The target is a GIY-YIG nuclease family protein from Chloroflexota.

Target sequence: MTFPEASKGSYLLLLQLEAPSRLTIGRLGTFDFPQGWLVYTGSALGSGGLRGRLKHHLAPVKKSHWHVDYLRQAAVCREVWYAVGDVSFEHDWAATLLKLPDASIPVARFGASDCRCPTHLVAFADRPQIDAFNALAEIKVQGWLVSWIAPQRSQRPRRKNQRKVAKDAKHSFKGSPEP

Starting minibinder: MTIKEGIELGKGAKNFTKEQRKELKKKMEEILDKLIERYGDMDKLDDEEWELYSTYAKTFYND

All structures and binding effects described here were predicted by computation, not measured.

Round 1 tried K25Y+K44N, which was predicted to impair binding. Binder K25 had no steady contact, but K44 formed salt bridges with target E90 and D114 and a hydrogen bond to the G111 backbone. The variant could not be placed on the target with confidence. Putting a short, neutral asparagine beside two acids was the likelier cause, though the substitutions were not tested separately.

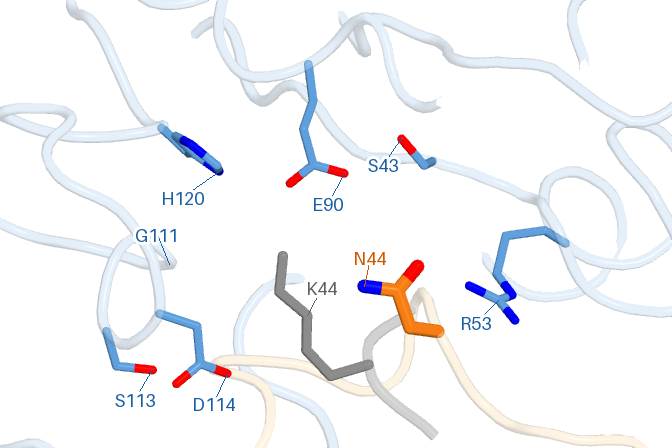
K44N near target E90, G111 and D114, with the old side chain in gray, the new one in orange and target residues in blue. Dashes in these pictures mark polar contacts in a single prediction; the text goes by what most predictions agree on, which may be fewer bonds.

In round 2, M42L+Y53F came out ahead in the prediction and became the parent sequence. In the binder's central loop, leucine lay against target R53, H56, H57 and W66, just as methionine had. On the third helix, phenylalanine gave up tyrosine's hydrogen bond to target H56 but stayed against H56, H65 and W66, so the hydroxyl appeared dispensable.

Nearby, binder D43 gained a hydrogen bond to target Y40 and lost its salt bridge with R53. Binder D47 gained a hydrogen bond to the target's S47 backbone, and binder W50 reached target G52. The pair may have seated the binder better, but neither substitution could be credited alone.

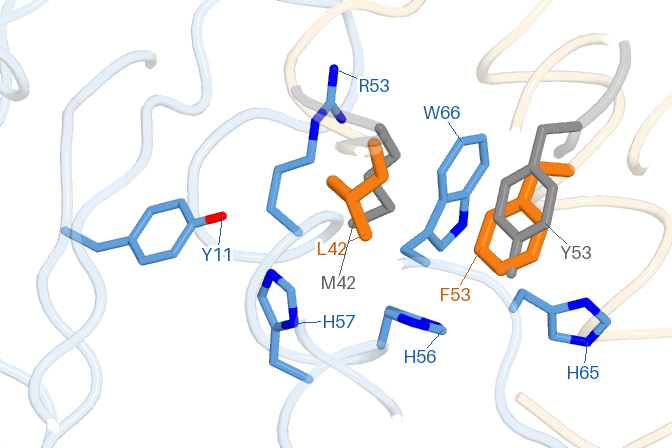
M42L+Y53F among target R53, H56, H57, H65 and W66.

Round 3 tested L42Y+Y61F, and predicted binding was much worse. Binder L42 had been nestled among target R53, H56, H57 and W66, while Y61, near the C-terminus, rested on target K62. No reliable complex emerged. A site that accepted methionine and leucine may have had too little room for a rigid ring, although the lost hydroxyl at 61 could also have mattered.

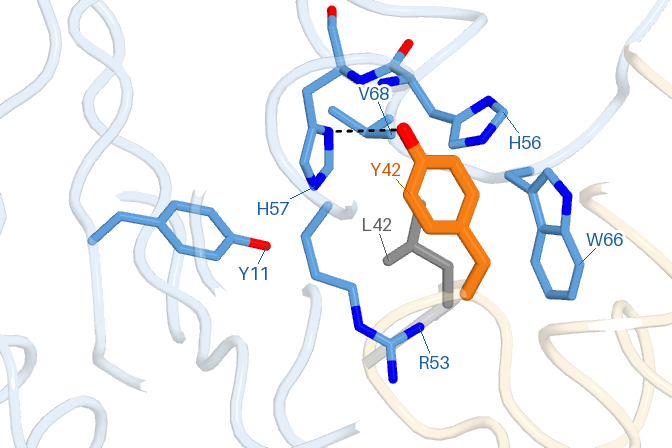
L42Y beside target R53, H56, H57 and W66.

I36M+W50Q+N62Q, in round 4, fell far behind in the prediction. Binder I36, on the second helix, had covered target H65 and W66. Binder W50 had lain against target G52 and R53 and hydrogen bonded to the S47 backbone, whereas N62 had no steady partner. The variant's position was uncertain. Glutamine cannot reproduce tryptophan's broad, flat surface, and a more flexible side chain at 36 may have added to the loss.

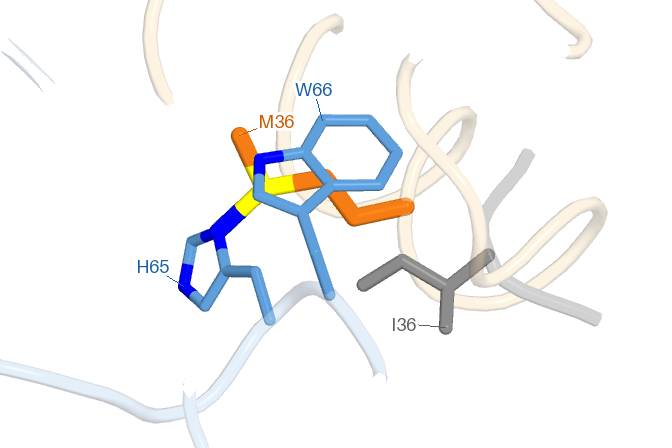
I36M next to target H65 and W66.

For round 5, K18L+D47N was predicted to weaken binding. Neither lysine nor leucine at binder position 18 made steady contact. At the start of the third helix, D47 had accepted a hydrogen bond from the target's S47 backbone; N47 bonded to target R51 instead, and the binder sat differently. The aspartate may have helped set the original orientation.

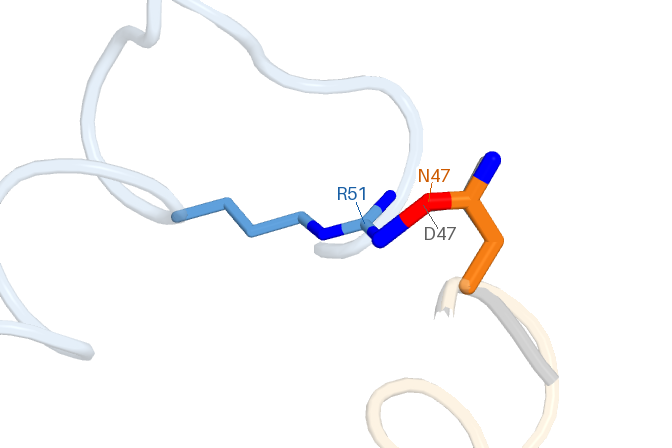
D47N and target R51, with the old binder laid onto the new pose.

Round 6 combined I36L+D41E+Y61I and was predicted to impair binding severely. In the parent sequence, I36 touched target H65 and W66, D41 touched target G111, and Y61 touched target K62. The variant had no dependable binding position. Two of these substitutions look conservative, but moving a branch or adding a methylene can spoil a close fit. The blame could not be narrowed further.

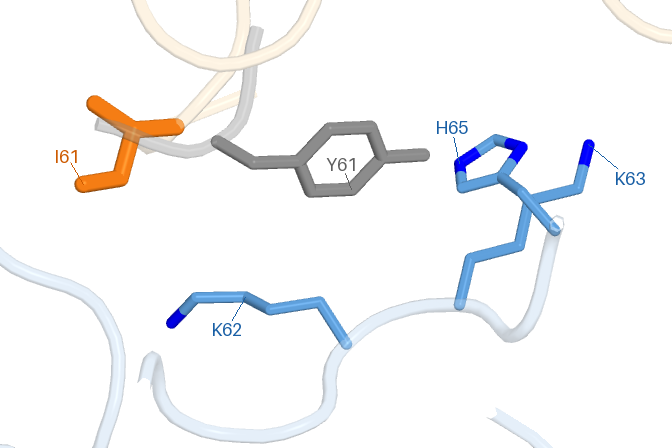
Y61I near target K62, K63 and H65, overlaid on the earlier pose.

With L35F+K44H in round 7, the design came out far behind in the prediction. Binder L35 had only grazed target W66, while K44 held a salt bridge with target D114 and a hydrogen bond to the G111 backbone. The new contacts could not be read reliably. Histidine is shorter than lysine and mostly uncharged at neutral pH, so it probably served this acidic site poorly, as asparagine may have in round 1.

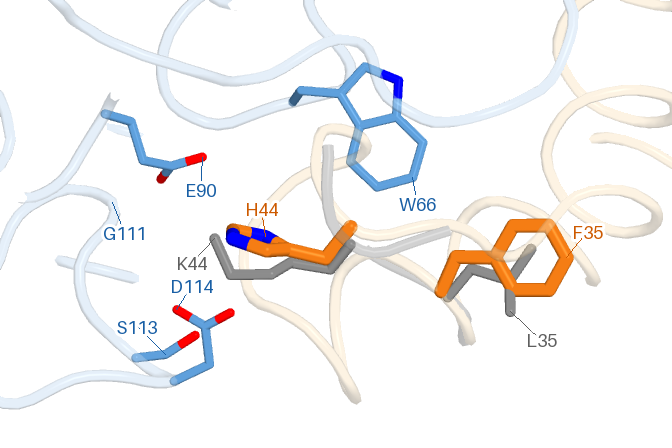
L35F+K44H with target W66, E90, G111 and D114, overlaid on the earlier pose.

Round 8 brought E29R+F53I+D63Q and a large drop in predicted binding. Binder E29 had paired with target K63, binder F53 had sat against target H56, H65 and W66, and the terminal D63 had no steady contact. No convincing arrangement was found. Arginine would put a positive charge opposite a lysine, and isoleucine would take a ring away from an aromatic cluster, so either could have done the damage.

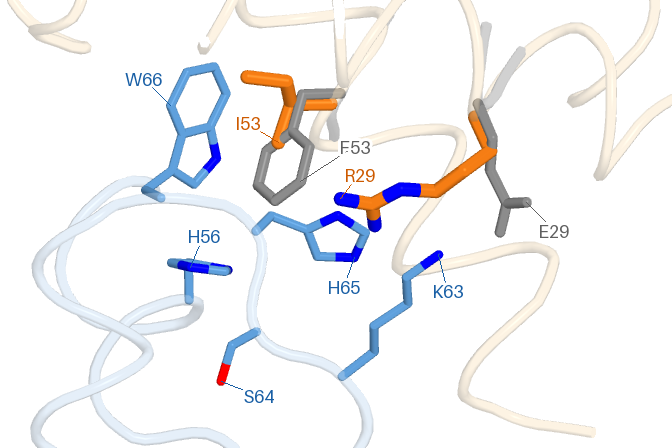
E29R+F53I near target H56, K63, H65 and W66, overlaid on the earlier pose.

L35Y+Y61I, in round 9, was predicted to impair binding strongly. Binder L35 had brushed target W66 and Y61 had leaned on target K62, and the variant's placement was uncertain. Those modest contacts did not explain so large an effect. A ring at 35 and isoleucine at 61 had each appeared in an earlier losing variant, but never alone.

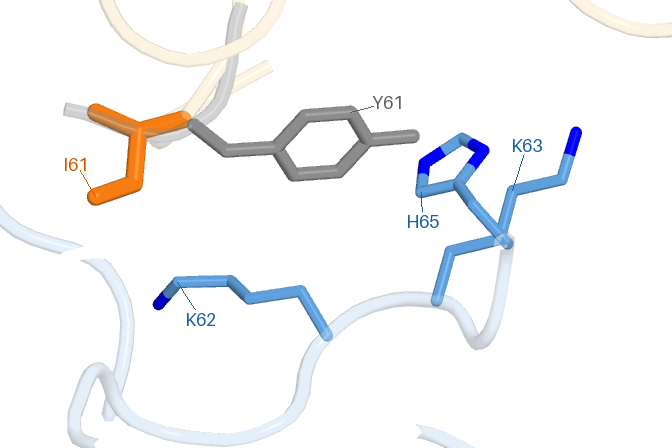
Y61I beside target K62, K63 and H65, overlaid on the earlier pose.

In round 10, Y39D+L45S finished well behind in the prediction. Binder Y39, at the end of the second helix, had made only glancing contact with target S113, while L45 in the loop lay on target W66. The complex could not be modelled with confidence. Both substitutions exchanged a sizeable side chain for a small polar one, which may have uncovered the target's tryptophan and loosened the binder's own loop.

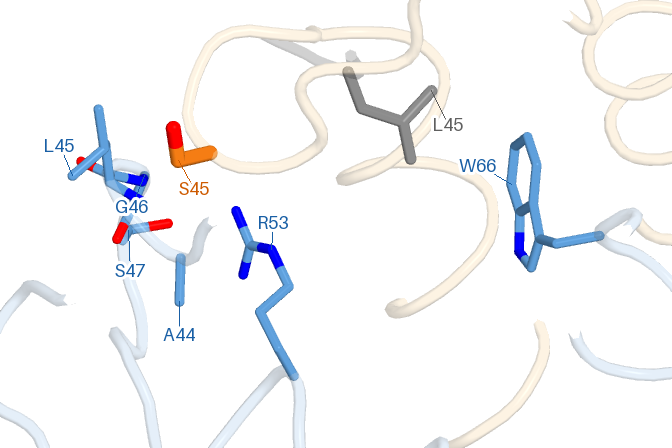
L45S near target G46, S47, R53 and W66, overlaid on the earlier pose.

Round 11 tried E37K+K44M, and predicted binding fell sharply. Binder E37 had formed a salt bridge with target R27, and K44 one with target D114. The variant found no trustworthy position. Lysine at 37 would turn attraction into repulsion, while methionine at 44 would keep much of lysine's reach without its charge or its hydrogen bond to target G111. Both were plausible electrostatic costs.

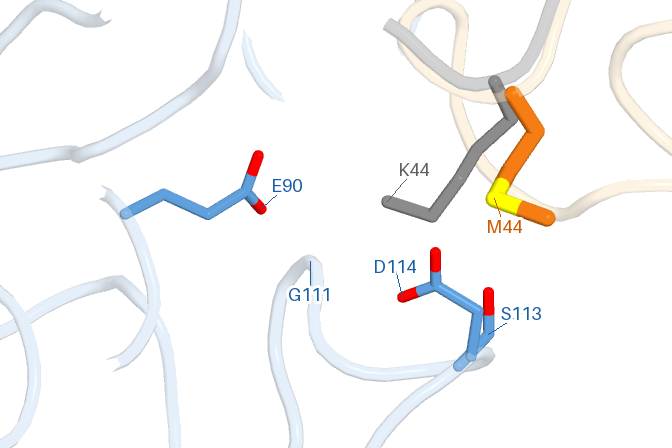
K44M facing target E90, G111 and D114, overlaid on the earlier pose.

Round 12 tested D43E+K44R+Y61D, which was predicted to improve binding greatly and became the parent sequence. Binder D43 had hydrogen bonded to target Y11, Y40 and the S43 backbone, but sat close to the like charge of target E90. The longer E43 kept both tyrosine bonds, gave up the backbone bond and reached target H57, and the close approach to E90 was no longer seen.

Binder R44 lost lysine's hydrogen bond to target G111 but formed salt bridges with both E90 and D114, where the outgoing parent's lysine had paired only with D114. Arginine's wide guanidinium group is well suited to spanning two acids. Binder D61 only skimmed target K62, where tyrosine had rested more fully. The contacts pointed to 43 and 44 as the source of the gain, though all three changed together.

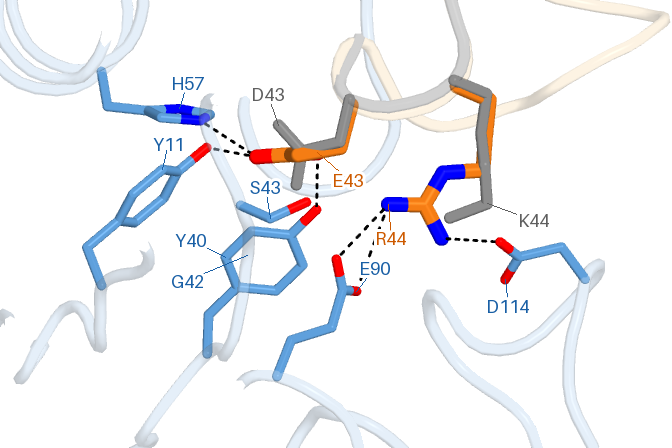
D43E+K44R with target Y11, Y40, H57, E90 and D114.

I36A+E43N+L45F, in round 13, landed far behind in the prediction. Binder I36 had covered target H65 and W66, L45 had also met W66, and E43 had bonded to target Y11, Y40 and H57. No dependable complex was obtained. Alanine could leave a gap and phenylalanine could crowd the tryptophan, while asparagine lacks both the reach and the charge of glutamate.

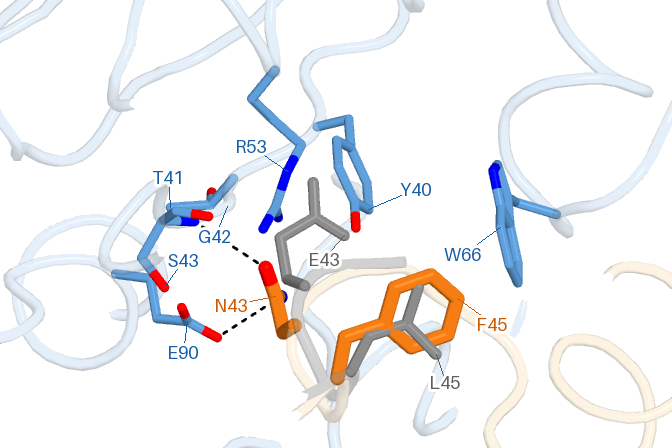
E43N+L45F near target Y40, S43, R53 and W66.

In round 14, L52F+K58E was predicted to improve binding, and it became the parent sequence. Both positions lie on the binder's third helix, and neither had been in steady contact. F52 still was not, while E58 just reached target K55, and binder L32 gained contact with target H65. An acid near a lysine may have been more welcome than another lysine, but these small contact changes only partly explained the result.

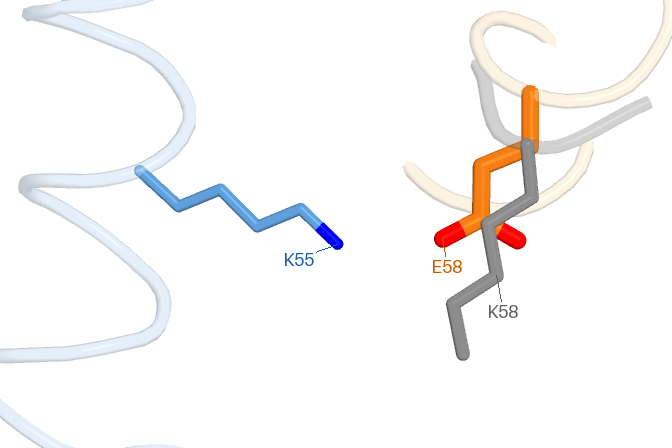
K58E and target K55.

Round 15 combined G40L+L45Y+D61W, which was predicted to impair binding heavily. Binder G40 had made a backbone-to-backbone hydrogen bond with target H67, L45 had lain on target W66, and D61 by now hydrogen bonded to target H65. The variant could not be positioned reliably. All three substitutions added bulk at contact sites, and leucine may also have resisted a loop shape that glycine adopts easily.

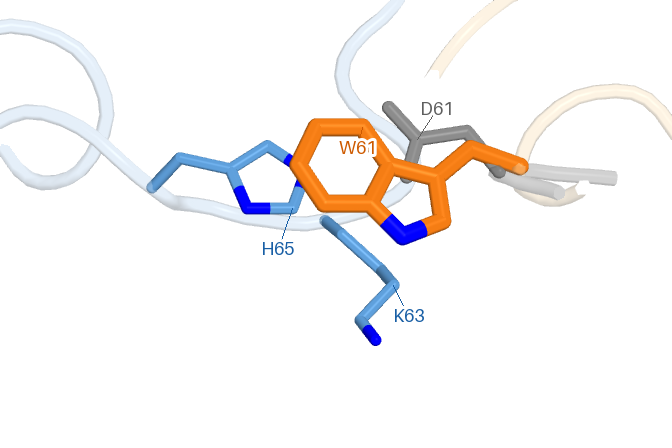
D61W near target K63 and H65, overlaid on the earlier pose.

G40P+R44K, in round 16, came out far behind in the prediction. Binder G40's backbone had bonded to target H67, and R44 had bridged target E90 and D114. The new binding position was uncertain. Since lysine at 44 had been compatible with earlier complexes, proline was the stronger suspect: it restricts the backbone and has no amide hydrogen to donate.

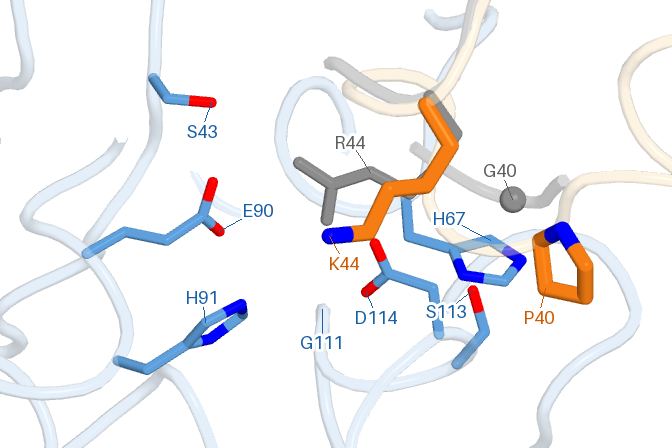
G40P+R44K near target H67, E90 and D114, overlaid on the earlier pose.

The best design overall was the one from round 14, carrying M42L+D43E+K44R+L52F+Y53F+K58E+Y61D. It came out far ahead of the starting sequence in the prediction, with a confidently modelled interface.

Final sequence: MTIKEGIELGKGAKNFTKEQRKELKKKMEEILDKLIERYGDLERLDDEEWEFFSTYAETFDND

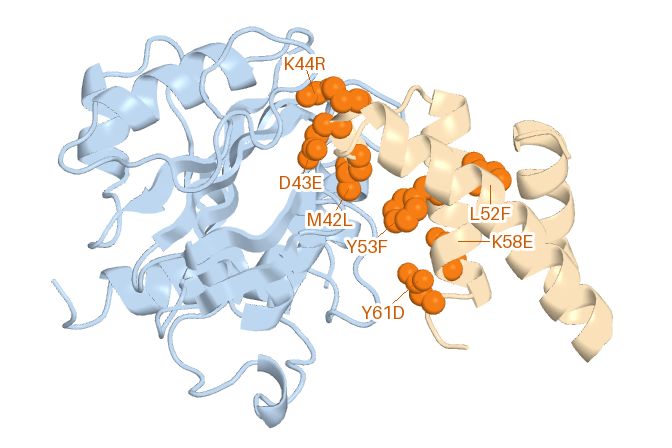
The whole final complex, with the target in pale blue, the binder in pale orange and side chains that differ from the start as orange spheres.

For this target, the predictions favored a close-fitting nonpolar surface over target H56, H57, H65 and W66, supplied by binder L32, I36, L42, L45, F53 and Y56, with W50 against target G52 and R53. Beside it, they favored a polar anchor in the binder's loop: glycine at 40 for the backbone bond to target H67, glutamate at 43 for target Y11, Y40 and H57, and arginine at 44 for target E90 and D114. Acidic residues suited the edges, with binder E29 meeting target K63, D47 the target's S47 backbone and D61 target H65.

The predictions disfavored variants with a neutral residue at binder position 44, a replacement for G40, rings at 35, 42 or 45, lost rings at 50 or 53, any tested change to I36, or a positive charge at 29 or 37. Every round changed several residues at once, so these preferences were inferred from combinations and remained unproven for any single position.